Antibody Fv variants against a molybdopterin synthase sulfur carrier subunit

The target, a molybdopterin synthase sulfur carrier subunit from Chloroflexota: MKVTVKTFAALRDIIGSANVEIDVSSDATVREVLIAVNEIYPKMDKIASQIMIAVNMEYVDLDHAVHQNDEVALIPPVSGGSK

The starting Fv, with VH and VL each numbered sequentially: VH: QVQLVQSGAEVKKPGSSVKVSCKASGGSISNYDIGWVRQAPGQGLEWVGSVNTDIGLANYARKFQGRVTITADKSSNIAYMELTSLRFEDTAVYYCARYDYYEDEDDPLLPYYFMGVWGQGTTVTVSS VL: QSALTQPPSASGSPGQSVTISCTGTYNDVRNFDSVSWYQQHAGKVPKLMIFEVSKRASGVPDRFSGSKSGNTASLTVSGLQAEDEADYYCSSYGSGPEPEVFGGGTKLTVL

This is the structural model for those sequences.
């Protein structure tokens, strides 16, 4: 299935896009989404521990189940720092 | 330099609510998360939650989920923490803090985040 | 698991070095890489000393240093001075099932 990963601030610069689609298994959790993102964008490894995760604009933990067309937002604690 | 000034001490009864304010001066809360940390008498620091001031999205420690609401008003430069259904164990000093970042000049894509500026604390006493 | 374990106390004589440990048990893709250290003197607000494991906050003397090995972060205070007597807290942001967590704190006594 496909989920959209939304990026902000420095994460947008690392990924090179405000949004990226990620393919994961139909039983995936946020944990598997992050693993898939890190495999595609290795620079994410350096800051992955410093972000919070929202699914459809609600903060979740890593065990949260994801569904087709969910928006997974990667939110750093400073959102205006990339200018 | 930015400063965070909190509202005054509160004495509350069990089952009531408290709302603590945190006003920034000399700098803005826009683009920064505002976090809340408490410290019970003789105890350590405990994270309560935070709010992303631009998106308005708040995150809470599981222990407080359902009893706490953290908000920010960018136009007044004030963040708020409201704790409901107060218990005796909620007696603590409540701190607000603004998250900040450091960008290495050699790697501006790798910012580092921390709670850099702290308010003076607000004592909340829950007593019958 | 996102609990951070610190020794409840540490001590040293003036001029010596003391190391305070902070051990996490979180084991997933968001490894224990974002550790901060806060100093709190009695009756005062916490002050950031170290962020991102080893970076000193502005105005913090270089006798304060941080490091990490596996799931254990360490704060080392060399050349101990009387003013270093305080409580020290580690914290981790964004790791584990809790968004941010503090260690239980270490009371540093300068003998």
């Amino acid at each position: 299935m496909k989920v959209t990963v939304k990026t902000f601030a420095a994460l947008r610069d690392i990924i090179g896009s405000a949004n990226v689609e990620i393919d994961v298994s139909s039983d995936a959790t946020v944990r598997e989404v992050l693993i898939a993102v890190n495999e595609i964008y290795p620079k994410m490894d350096k800051i992955a521990s410093q972000i919070m995760i929202a699914v459809n604009m609600e903060y979740v933990d890593l065990d949260h189940a994801v569904h087709q067309n969910d928006e997974v937002a990667l939110i750093p604690p400073v959102s205006g720092g990339s200018k | 330099q930015v400063q965070l000034v909190q509202s005054g001490a509160e004495v509350k009864k069990p089952g009531s609510s408290v709302k603590v304010s945190c006003k920034a001066s000399g700098g803005s809360i826009s683009n920064y998360d505002i976090g809340w940390v408490r410290q019970a008498p003789g105890q350590g620091l405990e994270w309560v939650g935070s709010v992303n001031t631009d998106i308005g999205l708040a995150n809470y420690a599981r222990k407080f989920q359902g009893r706490v609401t953290i908000t920010a008003d960018k136009s007044s430069n004030i963040a708020y923490m409201e704790l409901t259904s107060l218990r005796f164990e909620d007696t603590a000093v409540y701190y607000c803090a603004r998250y900040d970042y450091y960008e290495d000049e050699d790697d501006p894509l790798l910012p580092y985040y921390f709670m850099g500026v702290w308010g003076q604390g607000t004592t909340v006493t829950v007593s019958s | 698991q996102s609990a951070l374990t610190q020794p409840p106390s540490a001590s040293g004589s003036p001029g010596q070095s003391v190391t305070i440990s902070c051990t996490g048990t979180y084991n997933d893709v968001r490894n224990f890489d974002s550790v901060s250290w806060y100093q709190q003197h009695a009756g005062k607000v916490p002050k950031l000393m170290i962020f991102e494991v080893s970076k000193r906050a502005s105005g913090v003397p270089d006798r304060f240093s941080g490091s990490k090995s596996g799931n254990t972060a360490s704060l080392t205070v060399s050349g101990l001075q009387a003013e270093d007597e305080a409580d020290y807290y580690c914290s981790s942001y964004g790791s584990g099932p809790e968004p941010e967590v503090f260690g239980g704190g270490t009371k540093l006594t300068v003998l």

All structures and effects on binding described here are computed predictions, not measurements.

1. Problem: True or false: VH Y113Q strengthens predicted binding. Solution: False; it becomes much weaker. In the starting design, Tyr113 of CDR-H3 lies against target Gln50, Pro76, Pro77 and Val78, with a backbone hydrogen bond to Gln50. The glutamine variant has no reliable pose. A broad ring probably covers this proline-rich surface in a way a flexible amide cannot.

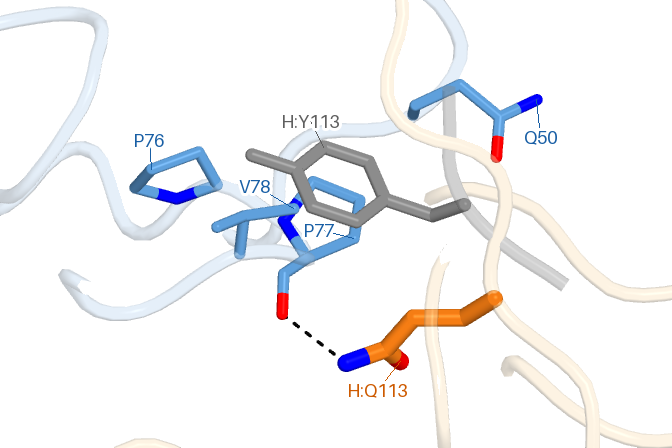
VH Y113Q beside target Gln50, Pro76, Pro77 and Val78, with the old side chain gray, the new one orange and the target's residues blue. The close-ups each come from a single predicted structure, whose polar contacts are dashed; the text counts only contacts that most of the models share.

2. Problem: Are VH N31G, VL R30V and VL P99N together predicted to strengthen or weaken binding? Solution: Strengthen it, making this variant the current lead. In CDR-H1, Gly31 keeps the backbone hydrogen bond to target Ser79 and adds one to Gly80, perhaps helped by glycine's flexibility. VL Val30 gives up arginine's contacts with target Ile51 and Leu62, while VL Asn99 touches target Met52 as proline did. All three carry forward, and none can take sole credit.

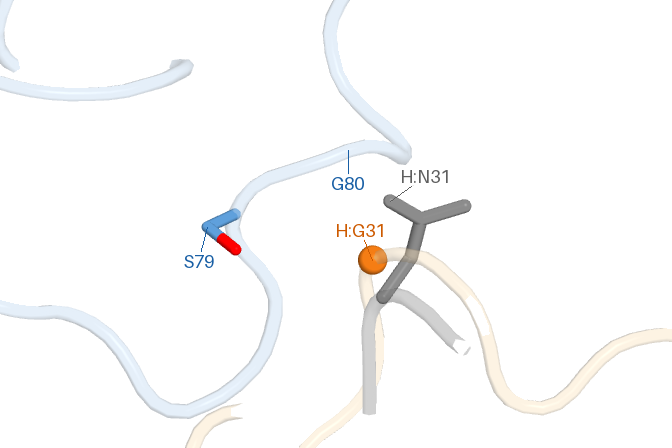
VH N31G beside target Ser79 and Gly80.

3. Problem: What consequence does VL N99R have for predicted binding? Solution: It becomes weaker. This CDR-L3 arginine keeps the contact with target Met52 and adds a hydrogen bond to the Gln50 backbone, but neighboring VL Tyr93 loses its own hold on Met52. The two large side chains may be competing for space.

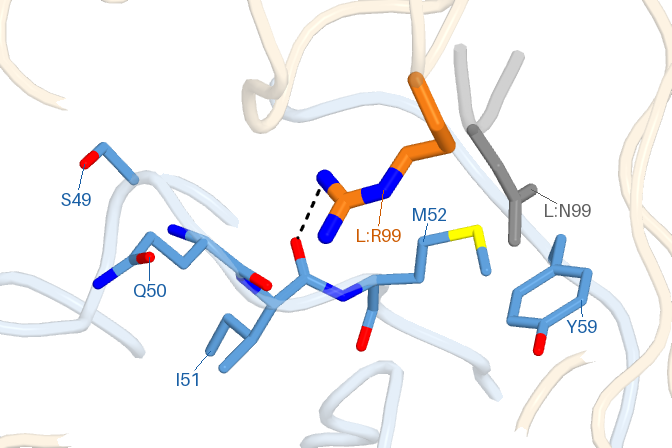
VL N99R near target Gln50, Ile51 and Met52.

4. Problem: Would dropping the variant with VH Y99S, VH D100G and VL Y93V mean missing a better binder? Solution: No; predicted binding declines sharply. In the current lead, both tyrosines touch target Pro77, VL Tyr93 also covers Gln50 through Met52, and VH Asp100 grazes Val78. The variant cannot be placed with confidence. Lost aromatic packing or a looser CDR-H3 could be responsible.

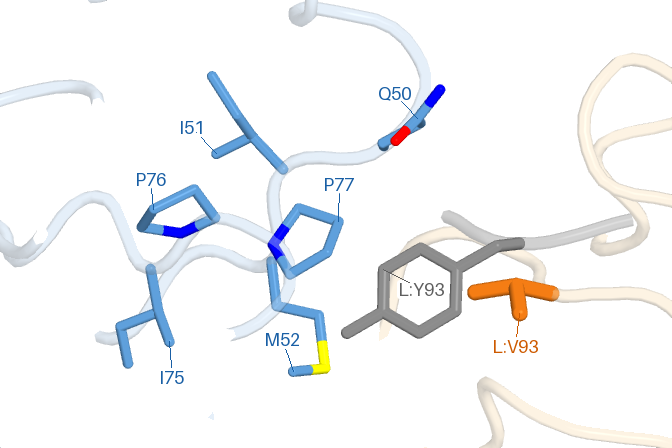
VL Y93V with target Gln50, Ile51, Met52 and Pro77.

5. Problem: True or false: VL Y93L strengthens predicted binding. Solution: False; it is essentially unchanged, and the current lead stays. Leucine keeps target Gln50 but lets go of Ile51, Met52 and Pro77. Meanwhile VH Asn59 picks up Met52 and VH Pro111 reaches target Ile47, which may compensate. This ring appears dispensable despite its broad footprint.

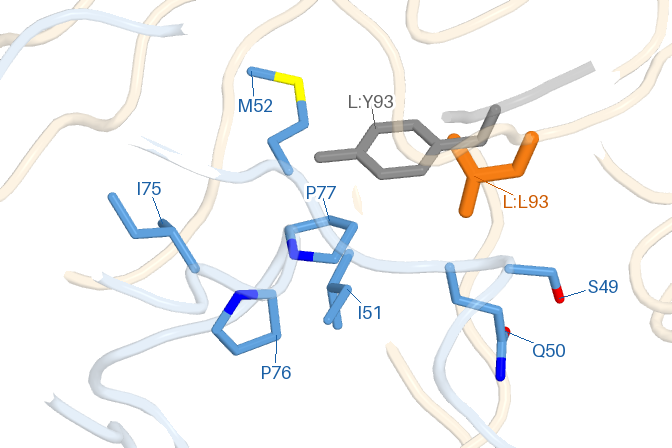
VL Y93L with target Gln50, Ile51, Met52 and Pro77.

6. Problem: Is VH D54Y predicted to strengthen or weaken binding? Solution: Weaken it greatly. Asp54 of CDR-H2 only brushes target Ser79 and Gly80, yet tyrosine leaves the complex without a dependable model. The ring may be too bulky beside the target's tail, or the negative charge may matter.

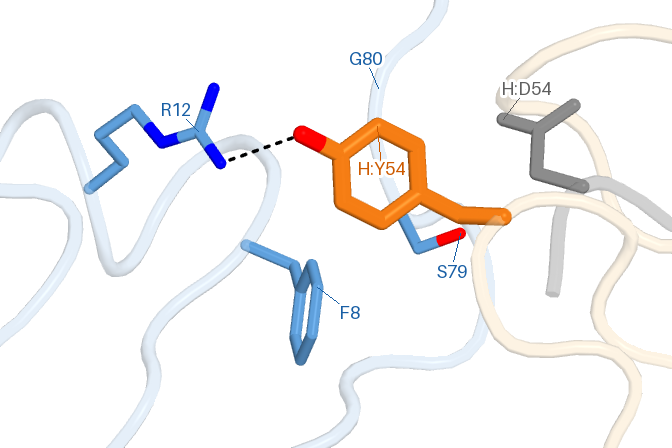
VH D54Y near target Phe8, Arg12, Ser79 and Gly80.

7. Problem: What do VH G31A, VH L110Y and VL S34P together do to predicted binding? Solution: They weaken it. VH Tyr110 keeps leucine's contact with target Lys46, adds Ile14 and Lys43, and hydrogen bonds to the Lys43 backbone. VL Pro34 sits more closely against target Ser49 and Gln50 than serine did. However, VH Ala31 loses the hydrogen bond to target Gly80, and the salt bridge from VH Asp107 to Lys43 disappears. Those polar losses may outweigh the extra packing.

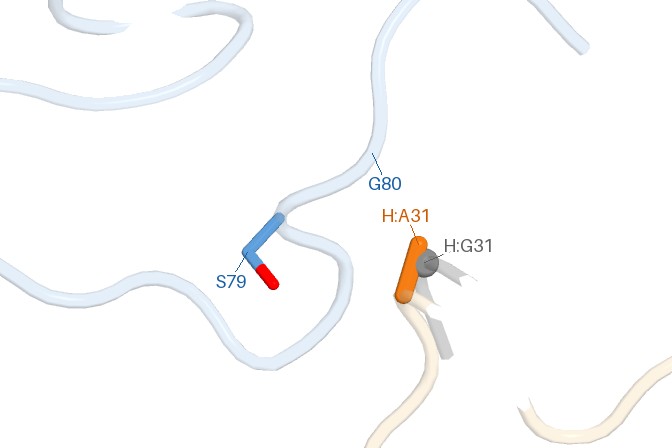
VH G31A beside target Ser79 and Gly80.

8. Problem: Would leaving out VH Y112Q mean missing a better binder? Solution: No; binding is predicted to fall steeply. Tyr112 hardly meets target Gln50, so direct contacts do not explain why glutamine leaves the binding mode uncertain. The ring may support the shape of CDR-H3.

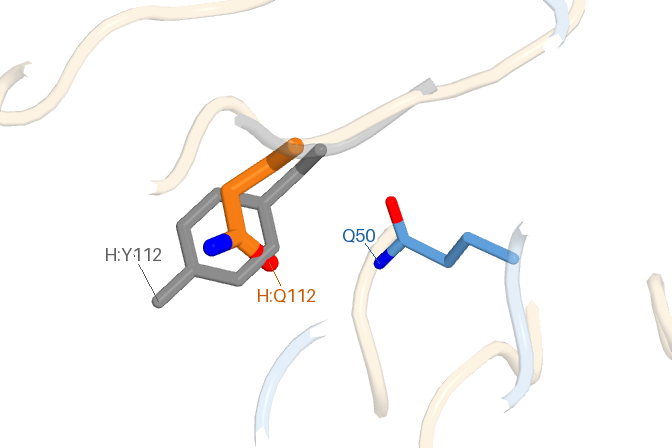
VH Y112Q near target Gln50.

9. Problem: True or false: VL N99Y strengthens predicted binding. Solution: False; it becomes far weaker. The new tyrosine keeps target Met52 and reaches Pro77, but the binder shifts on the target and VL Tyr93 loses Met52. As with arginine, crowding beside Tyr93 is a plausible cause, and a rigid ring has fewer ways to relieve it.

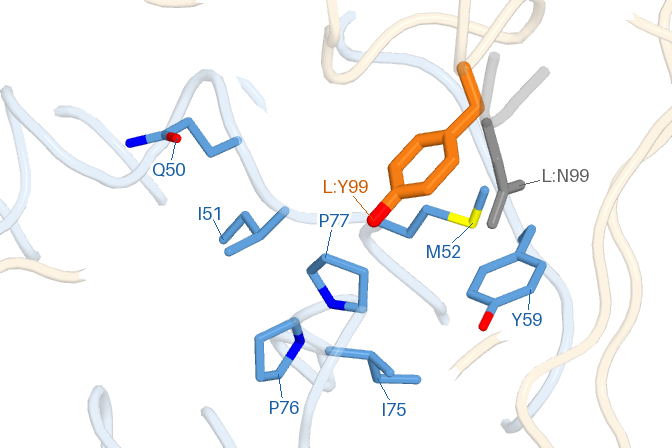
VL N99Y near target Gln50, Met52 and Pro77.

10. Problem: Is VH D107W predicted to strengthen or weaken binding? Solution: Weaken it severely. Asp107 of CDR-H3 forms a salt bridge with target Lys43. Tryptophan cannot pair with that positive charge, and no convincing pose emerges. Both the missing charge and the added bulk could contribute.

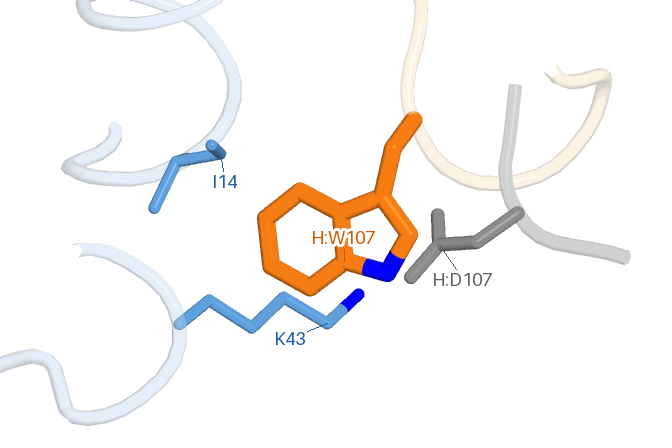
VH D107W laid onto the earlier design's pose, near target Ile14 and Lys43.

11. Problem: What consequence does VL Y93H have for predicted binding? Solution: It becomes weaker. Like leucine, histidine keeps only target Gln50 of tyrosine's partners, and VH Asn59 picks up Met52. Since leucine is tolerated, the lost contacts alone are a poor explanation. Histidine's polar ring may suit these greasy surroundings less well.

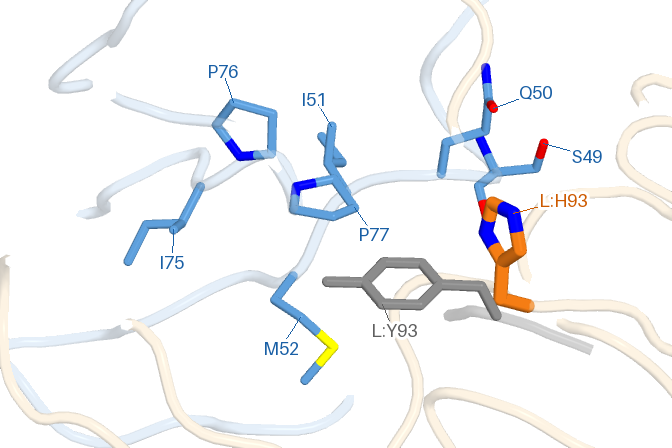
VL Y93H with target Gln50, Ile51, Met52 and Pro77.

12. Problem: Would dropping VH D54E mean missing a better binder? Solution: Yes; it is predicted to bind better and becomes the current lead. Glutamate rests against target Ser79, which aspartate only skimmed. Its extra methylene seems to supply reach while keeping the charge and avoiding tyrosine's bulk.

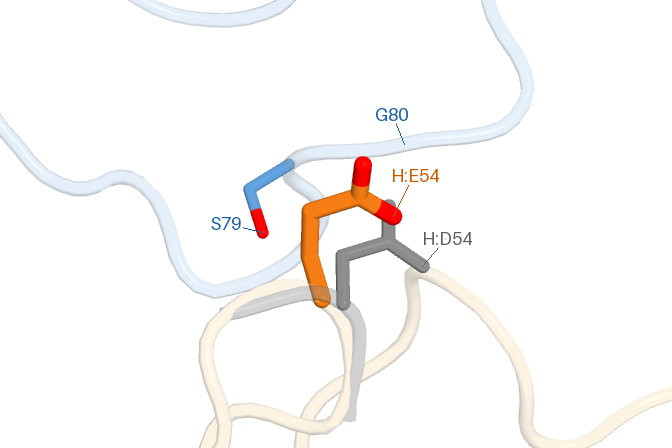
VH D54E beside target Ser79 and Gly80.

13. Problem: True or false: combining VH G31E, Y99N and L109T strengthens predicted binding. Solution: False; it drops substantially. Glu31 keeps the backbone hydrogen bond to target Gly80 but loses the one to Ser79. Asn99 trades tyrosine's packing on target Pro77 for a hydrogen bond to the Val78 backbone, and Thr109, like leucine, stays peripheral. VH Tyr32 and Asp33 also release Val78 and Pro77. The grip on the tail seems to loosen, though no single substitution can be blamed.

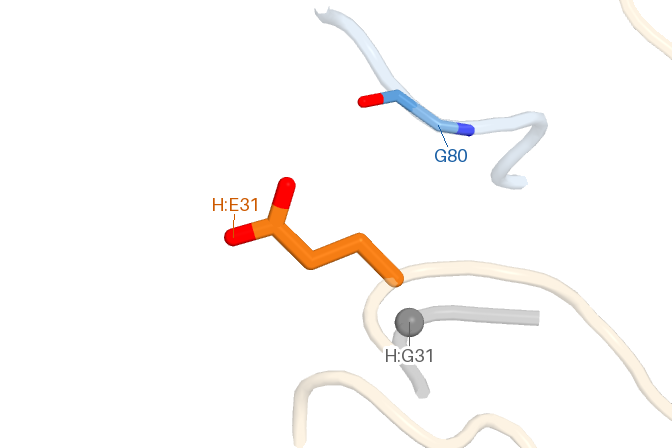
VH G31E beside target Gly80.

14. Problem: Are VH G31D, VL N31G and VL N99R together predicted to strengthen or weaken binding? Solution: Weaken it dramatically, with no trustworthy pose. Aspartate replaces the glycine that bonds to target Ser79 and Gly80. The VL glycine removes a CDR-L1 asparagine that hydrogen bonds to the target Ser49 backbone, and arginine again sits beside VL Tyr93. Any of these could contribute.

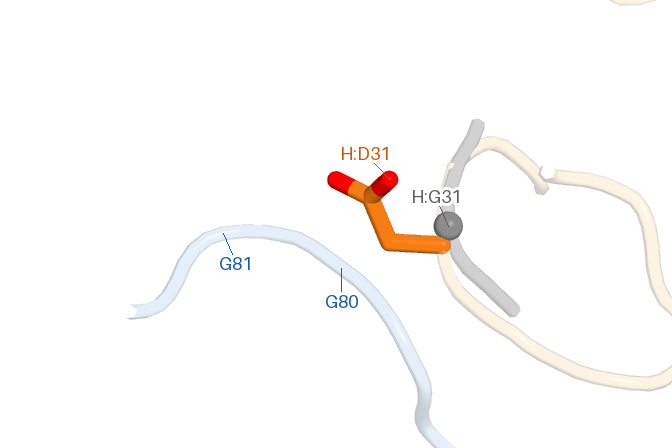
VH G31D near target Gly80 and Gly81.

15. Problem: What do VH Y32W, VL N31E and VL N99G together do to predicted binding? Solution: They make it much weaker. In the current lead, these positions touch target Val78, Ser49 and Met52, respectively. The variant enlarges the first, charges the second and strips the side chain from the third. Its placement is too uncertain to show which change matters.

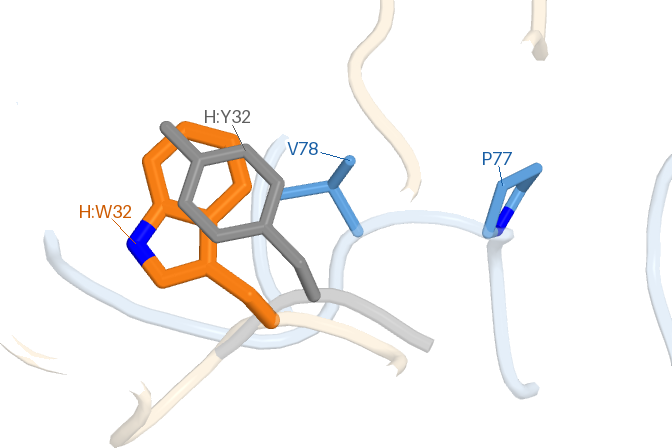
VH Y32W near target Pro77 and Val78.

16. Problem: Would dropping the variant with VH D33E, VL Y93L and VL N99R mean missing a better binder? Solution: Yes; predicted binding improves, and it becomes the current lead. VH Glu33 keeps aspartate's packing and backbone hydrogen bond with target Pro77, while VL Leu93 retains only Gln50. Where asparagine touched just Met52, VL Arg99 also meets Pro77 and hydrogen bonds to the Gln50 and Ile75 backbones. Neither VL substitution helped alone, so leucine may make room for arginine to reach those carbonyls. Glu33 or the previously adopted VH Glu54 could also play a part.

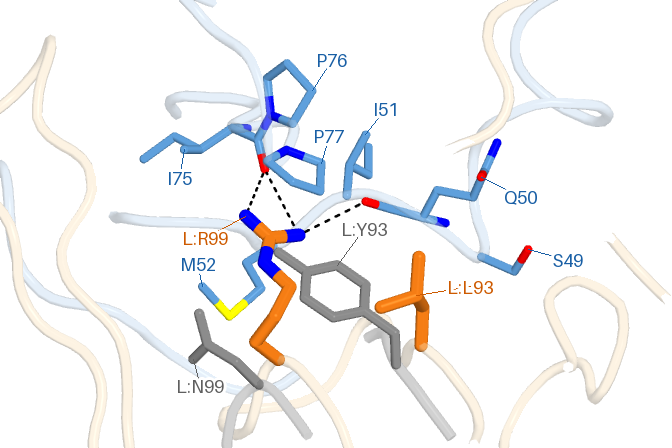
VL N99R and Y93L with target Gln50, Met52, Ile75 and Pro77.

17. Problem: True or false: combining VH E33D, VL A57P and VL S95W strengthens predicted binding. Solution: False; it stays about the same, and the current lead is kept. VH Asp33 holds target Pro77 as glutamate did, and VL position 57 has no lasting target contact either way. In place of serine's glancing contacts, VL Trp95 nestles against target Leu34, Ala48, Ser49 and Leu62, while VH Glu54 loses target Gly80. The added hydrophobic surface brings no net gain in this combination.

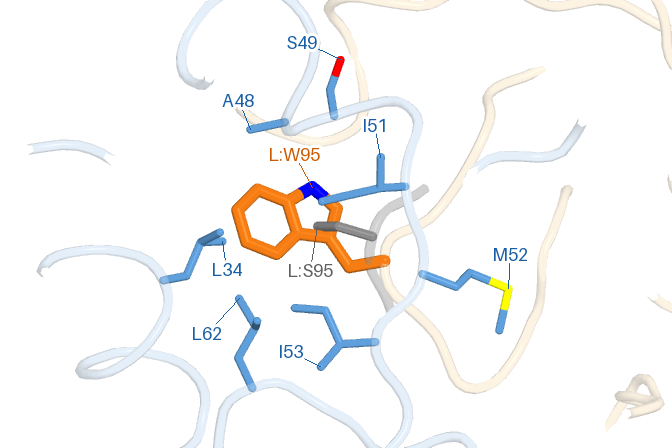
VL S95W near target Leu34, Ala48, Ser49 and Leu62.

The best design overall is variant 16: VH: QVQLVQSGAEVKKPGSSVKVSCKASGGSISGYEIGWVRQAPGQGLEWVGSVNTEIGLANYARKFQGRVTITADKSSNIAYMELTSLRFEDTAVYYCARYDYYEDEDDPLLPYYFMGVWGQGTTVTVSS VL: QSALTQPPSASGSPGQSVTISCTGTYNDVVNFDSVSWYQQHAGKVPKLMIFEVSKRASGVPDRFSGSKSGNTASLTVSGLQAEDEADYYCSSLGSGPEREVFGGGTKLTVL

It differs from the start by VH N31G, D33E and D54E and VL R30V, Y93L and P99R. Its predicted binding is far better, and its modelled interface is moderately confident.

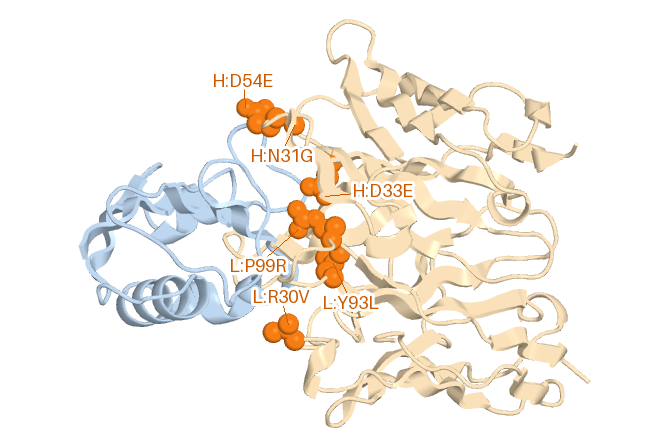
The final complex, with the target pale blue, the binder pale orange and the side chains that differ from the start as orange spheres.

The predictions favor a binder that grips the target's tail from Pro76 to Gly80. That means an aromatic ring at VH 113, backbone hydrogen bonds from VH 31 and 33, and glutamate at VH 54. Glycine at VH 31 and tyrosines at VH 32 and 99 look worth keeping, though they were changed only in combinations. Away from the tail, the models favor VH Asp107 opposite target Lys43 and VH Tyr112 as a likely loop support. VH Ile55 and Leu57 cover a hydrophobic patch including target Phe8, Met57 and Tyr59, but were never varied.

Around target Gln50, Met52 and Ile75, the preferred arrangement is a long hydrogen bond donor, VL Arg99, beside a compact nonpolar neighbor, VL Leu93. The predictions argue against large residues at both positions at once, histidine at VL 93, bulky rings at VH 54 or 107, and glutamine in place of VH Tyr112 or Tyr113.